# Side-chain replacements in a minibinder against tRNA (Mo5U34)-methyltransferase

This site on tRNA (Mo5U34)-methyltransferase from Rhodobacterales mixes many arginines and lysines with acidic, hydroxyl-bearing and aromatic side chains. Covering such a surface strips water from polar groups, so a binder has to repay that cost while also fitting the shape of the site.

Target sequence: MAGFFDFLTALPRYQDDATSVDRLNKRHGMLIAPLRDEIAGARVLDLAAHDGRWSHAFAEAGAREVIAVEGRAELVARYAHFPDPELRQKVDLRQGDIFDALEEMVRKGETFDVVGVLGIFYHIMDHFRLLRLVTQLKPRVVIVDSEFSLRPGPTITLAKEKTEKHLNAIEQVDGQEVAVIGIPSRAATALMAEVLGYQTEWLDWDRLKGPERKNLFDYYRPERKRRGTCLLRPASP

Starting minibinder, 82 residues: SDDDQVQFIGDLDDSTFIALWIERKGDLFSVTVEVMDADDDESDSKTYTLTKDEALATLEQAKAKAARPFEESAAAAKKFIS

The two are predicted to dock like this:
């Protein structure tokens, strides 16, 4: 079956990377396709948007507007080469720090219907602050896709993150910097959301079987950490 | 069939993994060596058509490069090639 992200193979970065396109298409089927009714007509915020590929997917799913934030200038620059000007017109991909952008949006009283937190949640130390700022935008759903620690209980596991890729993306290269990151457990994520008035629903990645799991190893890692997806929704009285 | 293919997996570091997809092709093996950056959904891969001895050697090289090989997958891949 042809996937939404098949168009990426026409772009230089992806033309020899069918593996990544296959992975992105499978993730699209789990993250975007089931939420089309909630995305239709929505104002969407896409945090850490990479080259805009998920913003493009939100636009195709019917978002009326997508605001996207990515810190790496070279990734932001790729979006101009995406096809379908009608979709691109819905997407405003901005270079910037996600926390600075969130604080400014909250200060201005902006709201969003849907917020995507795709691939950034385990790269930070300020998980509660991120979720607090996001929930102040009053979304009806937050999509969180992240690695999660497999340790029991509400824990955040500290790890060192080498900045090798970051150094290649940023002009400063002279030394290796090591950042500290926090990898939250599922229970920690759910606890933080609950305190903020949001309930957590976990997507069932185990429904994919055999060949469907190709290129998705991190969603099925047997120990330490495992990628997963949750939907945060306002708790109803 | 599930019996026609096996996978070796190992973590290289916190955000990358190495995978071998090994498929029987008559008396030879099709072995795809893949390094995936899971954060950026970017990978590099190359596919080789290898003899049994070459496939076993490739598996051992991948195990040696992995910071944390998943031993069940390594054992399964070795059994499949053997």
């Amino acid at each position: 079956m042809a996937g939404f992200f098949d168009f990426l193979t026409a772009l230089p970065r992806y033309q020899d990377d069918a593996t990544s396109v296959d992975r992105l298409n499978k993730r699209h089927g789990m993250l975007i396709a089931p939420l089309r009714d909630e995305i239709a007509g929505a104002r969407v915020l896409d945090l850490a948007a990479h080259d805009g590929r998920w913003s493009h997917a939100f636009a195709e799913a019917g978002a009326r507007e997508v605001i996207a934030v990515e810190g790496r200038a070279e990734l932001v620059a790729r979006y101009a080469h995406f096809p379908d000007p009608e979709l691109r017109q819905k997407v405003d991909l901005r270079q910037g720090d996600i926390f600075d952008a969130l604080e400014e949006m909250v200060r201005k009283g902006e709201t969003f219907d849907v917020v995507g937190v795709l691939g950034i949640f385990y790269h930070i130390m300020d998980h509660f602050r991120l979720l607090r700022l996001v929930t102040q935008l009053k979304p009806r759903v937050v999509i969180v896709d992240s690695e999660f620690s497999l340790r029991p209980g509400p824990t955040i596991t500290l790890a060192k993150e080498k900045t090798e890729k970051h150094l290649n993306a940023i002009e400063q290269v002279d030394g290796q910097e090591v950042a500290v990151i926090g990898i939250p457990s599922r229970a920690a994520t759910a606890l933080m959301a609950e305190v903020l008035g949001y309930q957590t629903e976990w997507l069932d990645w185990d429904r994919l079987k055999g060949p469907e799991r190709k290129n998705l190893f991190d969603y099925y890692r047997p120990e330490r950490k495992r990628r997963g997806t949750c939907l945060l929704r306002p708790a109803s009285p | 069939s599930d019996d026609d293919q096996v996978q070796f997996i190992g973590d290289l570091d916190d955000s990358t993994f190495i995978a071998l997809w090994i498929e029987r092709k008559g008396d030879l093996f099709s072995v795809t060596v893949e390094v995936m950056d899971a954060d950026d959904d970017e990978s590099d891969s190359k596919t080789y058509t290898l003899t049994k001895d070459e496939a076993l050697a490739t598996l051992e090289q991948a195990k040696a490069k992995a910071a944390r090989p998943f031993e069940e997958s390594a054992a399964a891949a070795k059994k499949f090639i053997s």

All structures and effects on binding described here are computed predictions, not measurements. Each trial makes one replacement in the current lead, which is initially the starting design.

## Trial 1: Ala38Glu

Ala38Glu is predicted to be neutral, and the current lead stays. The binder's loop alanine only grazes target Arg23, Asp218 and Arg227. Glutamate adds a salt bridge to target Arg221 and a backbone hydrogen bond to Arg227, but also approaches the target's acidic Glu147 and Asp218, while binder Glu42 loses a backbone hydrogen bond. These gains and costs plausibly cancel.

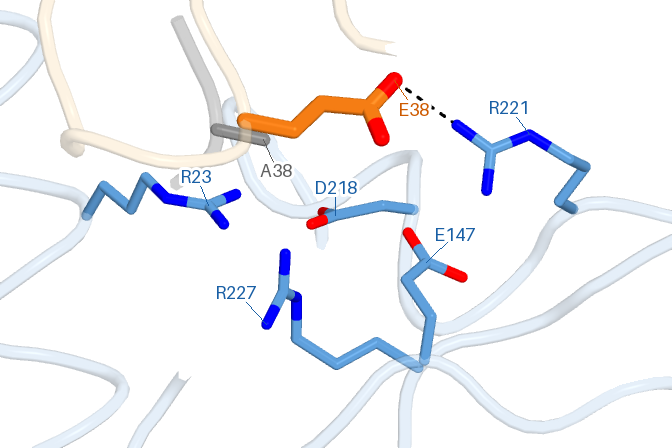
Ala38Glu, with the old side chain in gray, the new one in orange, and target Arg23, Glu147, Asp218, Arg221 and Arg227 in blue. In every panel, a dashed line is a polar contact in that particular model; the description keeps to bonds found in a majority of the models.

## Trial 2: Asp39Leu

Asp39Leu is predicted to weaken binding and is set aside. This loop aspartate lies against target Tyr122 and His123, hydrogen bonds to both, and pairs with target Arg227. A leucine side chain can make none of those polar bonds, which may explain the loss, although the variant cannot be placed reliably on the target.

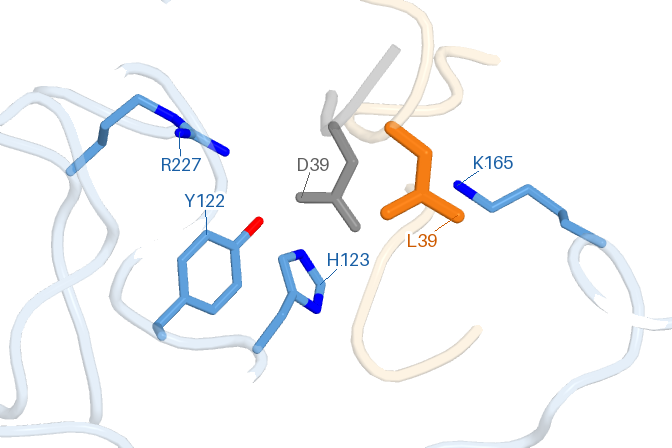
Asp39Leu, overlaid on the earlier design's pose, with target Tyr122, His123, Lys165 and Arg227.

## Trial 3: Ile9Arg

The Ile9Arg variant is predicted to bind worse, so isoleucine stays. From the binder's first strand, Ile9 rests against target Phe217. Where the arginine would lie is uncertain, but a flexible, charged side chain is probably a poorer cover for this ring, particularly on a target already rich in positive charge.

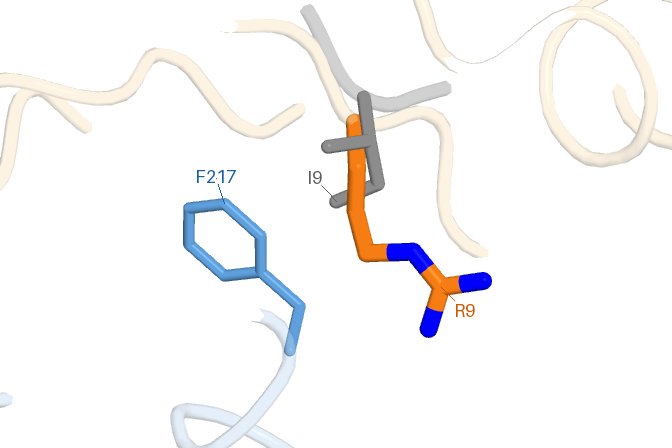
Ile9Arg beside target Phe217.

## Trial 4: Glu42Tyr

Glu42Tyr is computed to be strongly unfavorable and is dropped. On the fourth strand, Glu42 forms salt bridges with target Arg13 and Arg78 and a backbone hydrogen bond with target Ser20. No dependable bound arrangement emerges with tyrosine. Loss of the charge is a likely cause, and the bulky ring may add to it.

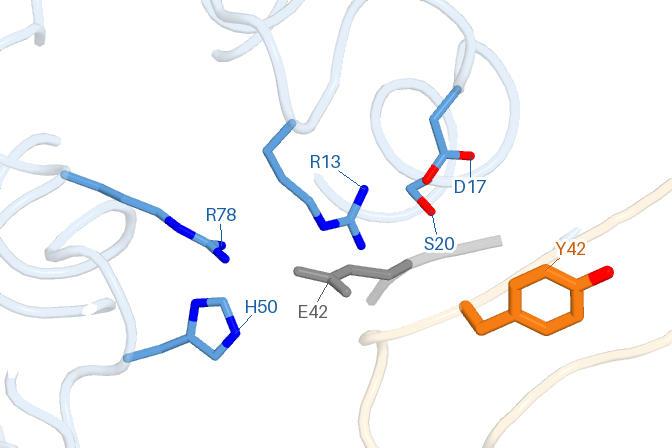
Glu42Tyr with target Arg13, Asp17, Ser20, His50 and Arg78.

## Trial 5: Ser43Tyr

With Ser43Tyr, the design is expected to be a much weaker binder, and serine is retained. Also on the fourth strand, Ser43 touches target Thr19, makes backbone hydrogen bonds to target Asp17 and Ser20, and bonds to Asp17 through its side chain. The variant's position is unresolved, but such a close approach probably leaves no room for a ring.

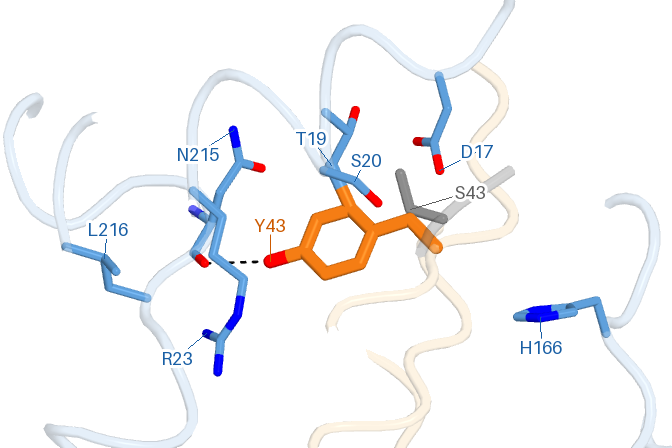
Ser43Tyr among target residues including Asp17, Thr19, Ser20 and Arg23.

## Trial 6: Glu42Ser

Glu42Ser is predicted to be deleterious and is not kept. Serine cannot reproduce glutamate's salt bridges to target Arg13 and Arg78, and its own contacts cannot be assigned with confidence. Since both a small and a large uncharged residue fall behind here, the negative charge appears to matter. Tyrosine's greater penalty may reflect its size.

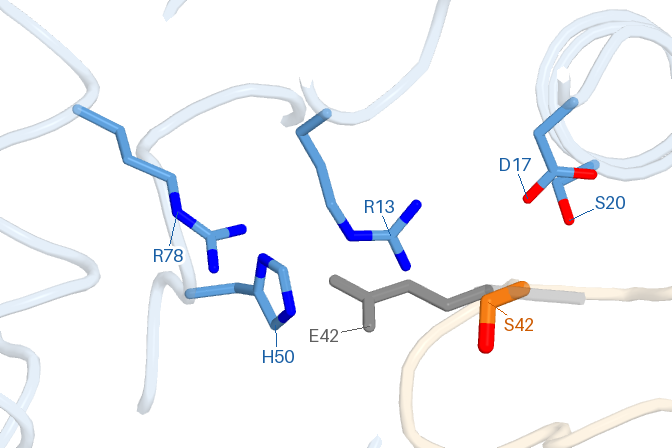
Glu42Ser with target Arg13, Asp17, Ser20, His50 and Arg78.

## Trial 7: Asp39Tyr

Asp39Tyr is predicted to leave binding about the same, so the current lead keeps aspartate. Tyrosine gives up the hydrogen bonds to target Tyr122 and His123 and the salt bridge to Arg227, and instead settles against target His123 and Leu167. Elsewhere, some hydrogen bonds are exchanged, and binder Gln7 and Trp21 reach target Phe217 and Pro211, respectively. A charge therefore seems dispensable at position 39, with the ring perhaps compensating through packing that leucine cannot supply.

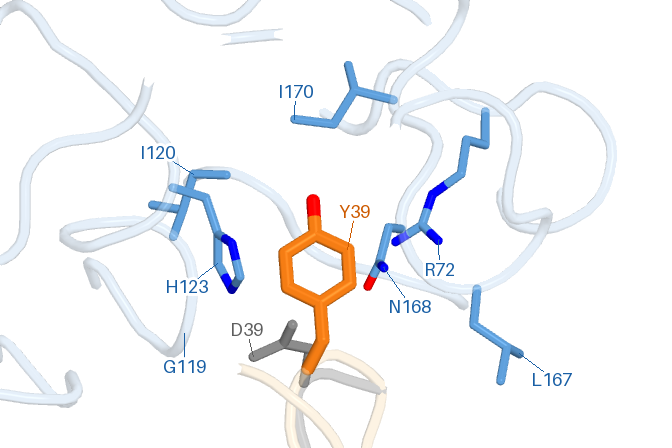
Asp39Tyr among target residues including Arg72, Gly119, His123 and Leu167.

## Trial 8: Asp41Gly

Asp41Gly is predicted to weaken binding greatly and is discarded. From the fourth strand, Asp41 pairs with target Arg23, Arg27 and Arg53, touches Leu24, and makes a backbone hydrogen bond to Ser20. The glycine variant yields no trustworthy complex. It presumably leaves the arginine cluster without its countercharge, and may also loosen the strand.

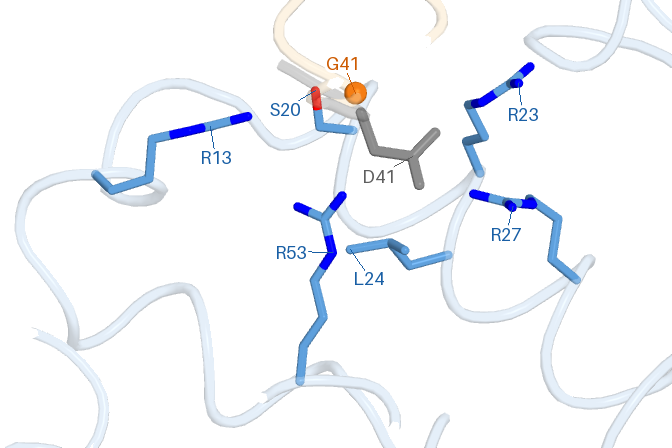
Asp41Gly with target Arg13, Ser20, Arg23, Leu24, Arg27 and Arg53.

## Trial 9: Phe17Ile

The computed effect of Phe17Ile is neutral, and phenylalanine remains. This second-strand ring contacts target Phe217, whereas isoleucine only brushes target Asp218 and Arg221. In the variant, binder Gln7 and Ala19 come into contact with Phe217, which suggests that neighbors on the sheet can make up for the missing ring.

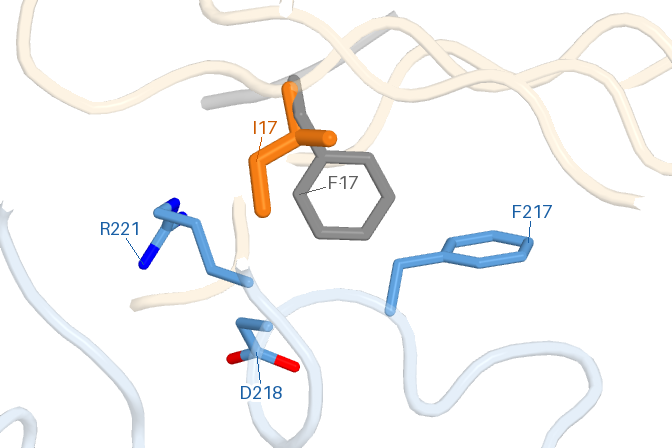
Phe17Ile with target Phe217, Asp218 and Arg221.

## Trial 10: Met36Asn

The Met36Asn variant is predicted to bind far worse and goes no further. Met36, on the third strand, lies along target Arg23, one of the partners of binder Asp41. Asparagine is shorter and more polar, so it may fail to cover the arginine's hydrocarbon stem. The modelled complex is too uncertain to confirm this.

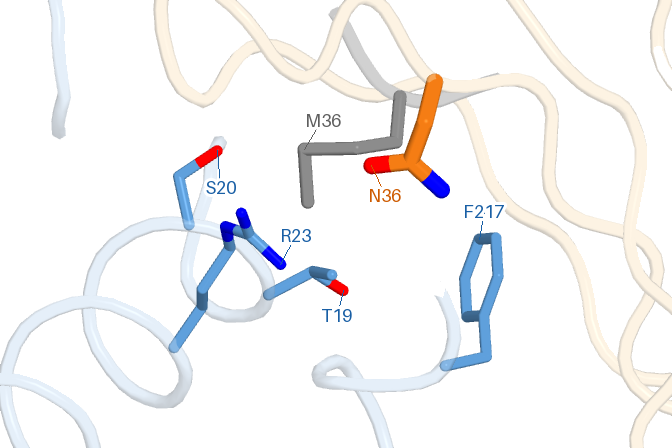
Met36Asn with target Thr19, Ser20, Arg23 and Phe217.

## Trial 11: Asp37Phe

Asp37Phe is predicted to be highly deleterious, leaving the current lead unchanged. Asp37, on the third strand, forms a salt bridge with target Lys165. Phenylalanine cannot do so, and the variant has no well-defined placement. That bridge alone hardly explains so large an effect, and the ring may also disturb the binder's adjoining acidic loop.

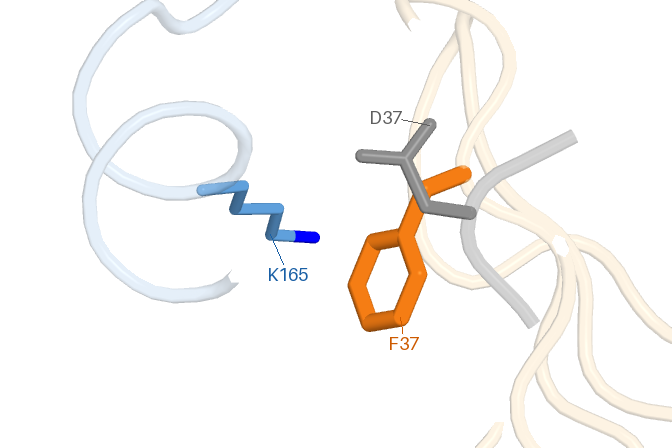
Asp37Phe beside target Lys165.

## Trial 12: Phe70Ser

Phe70Ser is predicted to strengthen binding greatly, and the variant becomes the current lead. The loop phenylalanine lies against target Phe217, Arg221 and Pro222. Serine keeps the proline contact and adds a hydrogen bond to target Glu223.

On the first strand, binder Gln7 now meets target Phe217, and binder Ile9 extends to target Asp218 and Arg221. A few contacts disappear, including the bridge from binder Glu42 to target Arg78. One reading is that a small polar residue suits this target loop and lets the binder's sheet sit closer around Phe217.

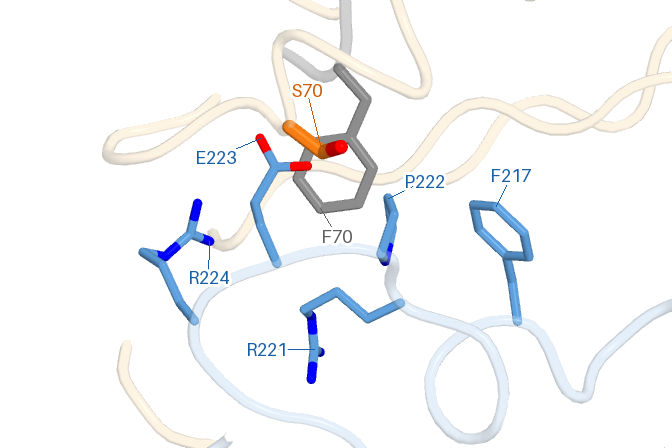
Phe70Ser with target Phe217, Arg221, Pro222, Glu223 and Arg224.

## Trial 13: Asp14Ile

Asp14Ile is computed to be favorable and joins Phe70Ser in the current lead. The loop aspartate engages the target only through a backbone hydrogen bond to Lys225. Isoleucine instead nestles against target Tyr122 and Ile181, and burying this nonpolar patch probably accounts for the gain. Elsewhere, binder Glu34 reaches target Phe217 and binder Glu72 makes a backbone hydrogen bond to target Glu223, while binder Asp13 loses a salt bridge to target Lys165.

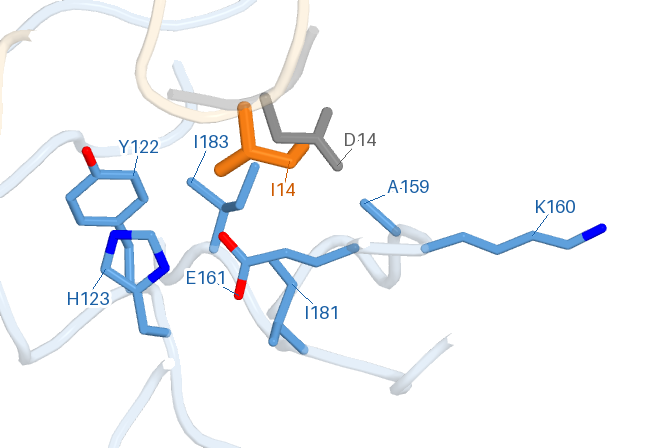
Asp14Ile among target residues including Tyr122, His123, Glu161 and Ile181.

## Trial 14: Asp3Glu

Asp3Glu makes no appreciable difference to predicted binding and is not carried forward. Neither residue has a lasting contact with the target from this loop, so lengthening the side chain while keeping its charge presumably changes little.

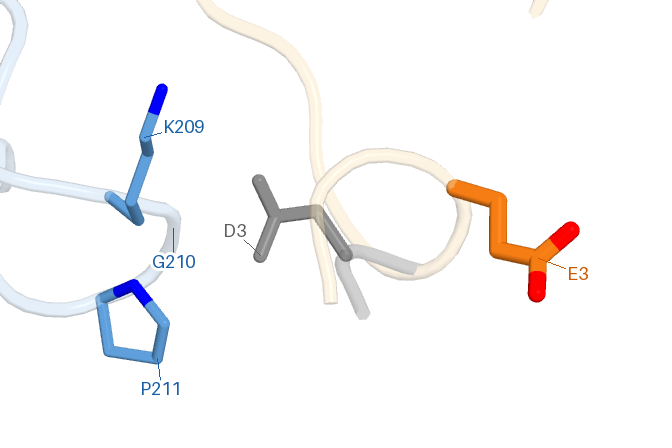
Asp3Glu with target Lys209, Gly210 and Pro211.

## Trial 15: Glu34Val

Glu34Val is predicted to be beneficial and enters the current lead. On the third strand, glutamate touches target Thr19 and Phe217 without forming a salt bridge. Valine keeps only the Phe217 contact. Being nonpolar and well suited to strands, it is plausibly a better neighbor for that ring.

Binder Gln7 also gains a hydrogen bond to the backbone of target Phe217, and binder Ser73 meets target Pro222. At target Thr19, binder Ser45 gains a hydrogen bond as binder Ser43 loses contact.

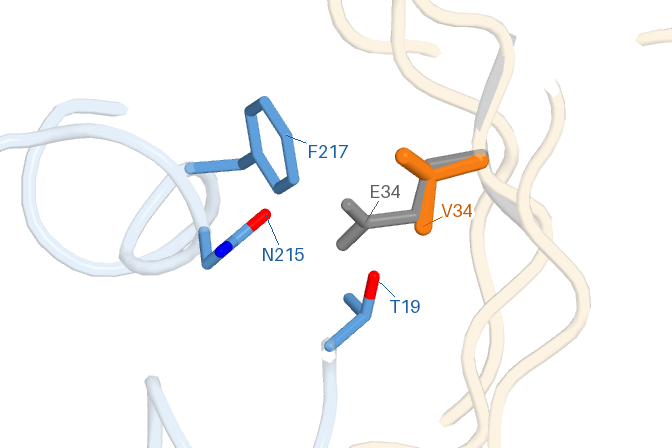
Glu34Val with target Thr19, Asn215 and Phe217.

## The design with Phe70Ser, Asp14Ile and Glu34Val

The best design of the series carries these three replacements. It is expected to be a much stronger binder than the starting design, and its interface is modelled with confidence.

Final sequence: SDDDQVQFIGDLDISTFIALWIERKGDLFSVTVVVMDADDDESDSKTYTLTKDEALATLEQAKAKAARPSEESAAAAKKFIS

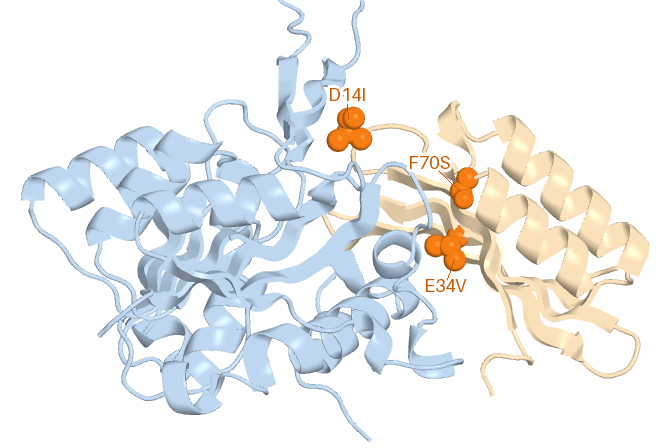
The whole final complex, with the target in pale blue, the binder in pale orange, and side chains that differ from the start as orange spheres.

## What this target wants from a binder

The predictions favor an acidic stretch facing the target's arginines. Binder Asp41 pairs with target Arg23, Arg27 and Arg53, Glu42 with target Arg13, and the untested Asp40 with target Arg72. Nearby on the binder, they favor a small hydrogen-bonding serine at 43, methionine at 36 and aspartate at 37, although Asp37 has no steady contact in the final complex. Position 39 accepts aspartate or tyrosine.

Around target Phe217, the predictions favor a largely nonpolar sheet face, with binder Ile9 and Val34; at position 17, phenylalanine and isoleucine fare alike in the starting design. They also favor binder Ile14 against target Tyr122 and Ile181, and a small polar Ser70 beside target Pro222 and Glu223.

The changes they disfavor are removing the charge at binder positions 41 or 42, placing aromatic bulk at 37, 42, 43 or 70, and introducing arginine at 9, asparagine at 36 or leucine at 39. An extra acid at 38 brings no predicted gain, so negative charge appears most useful where it meets basic partners without crowding the target's own acids.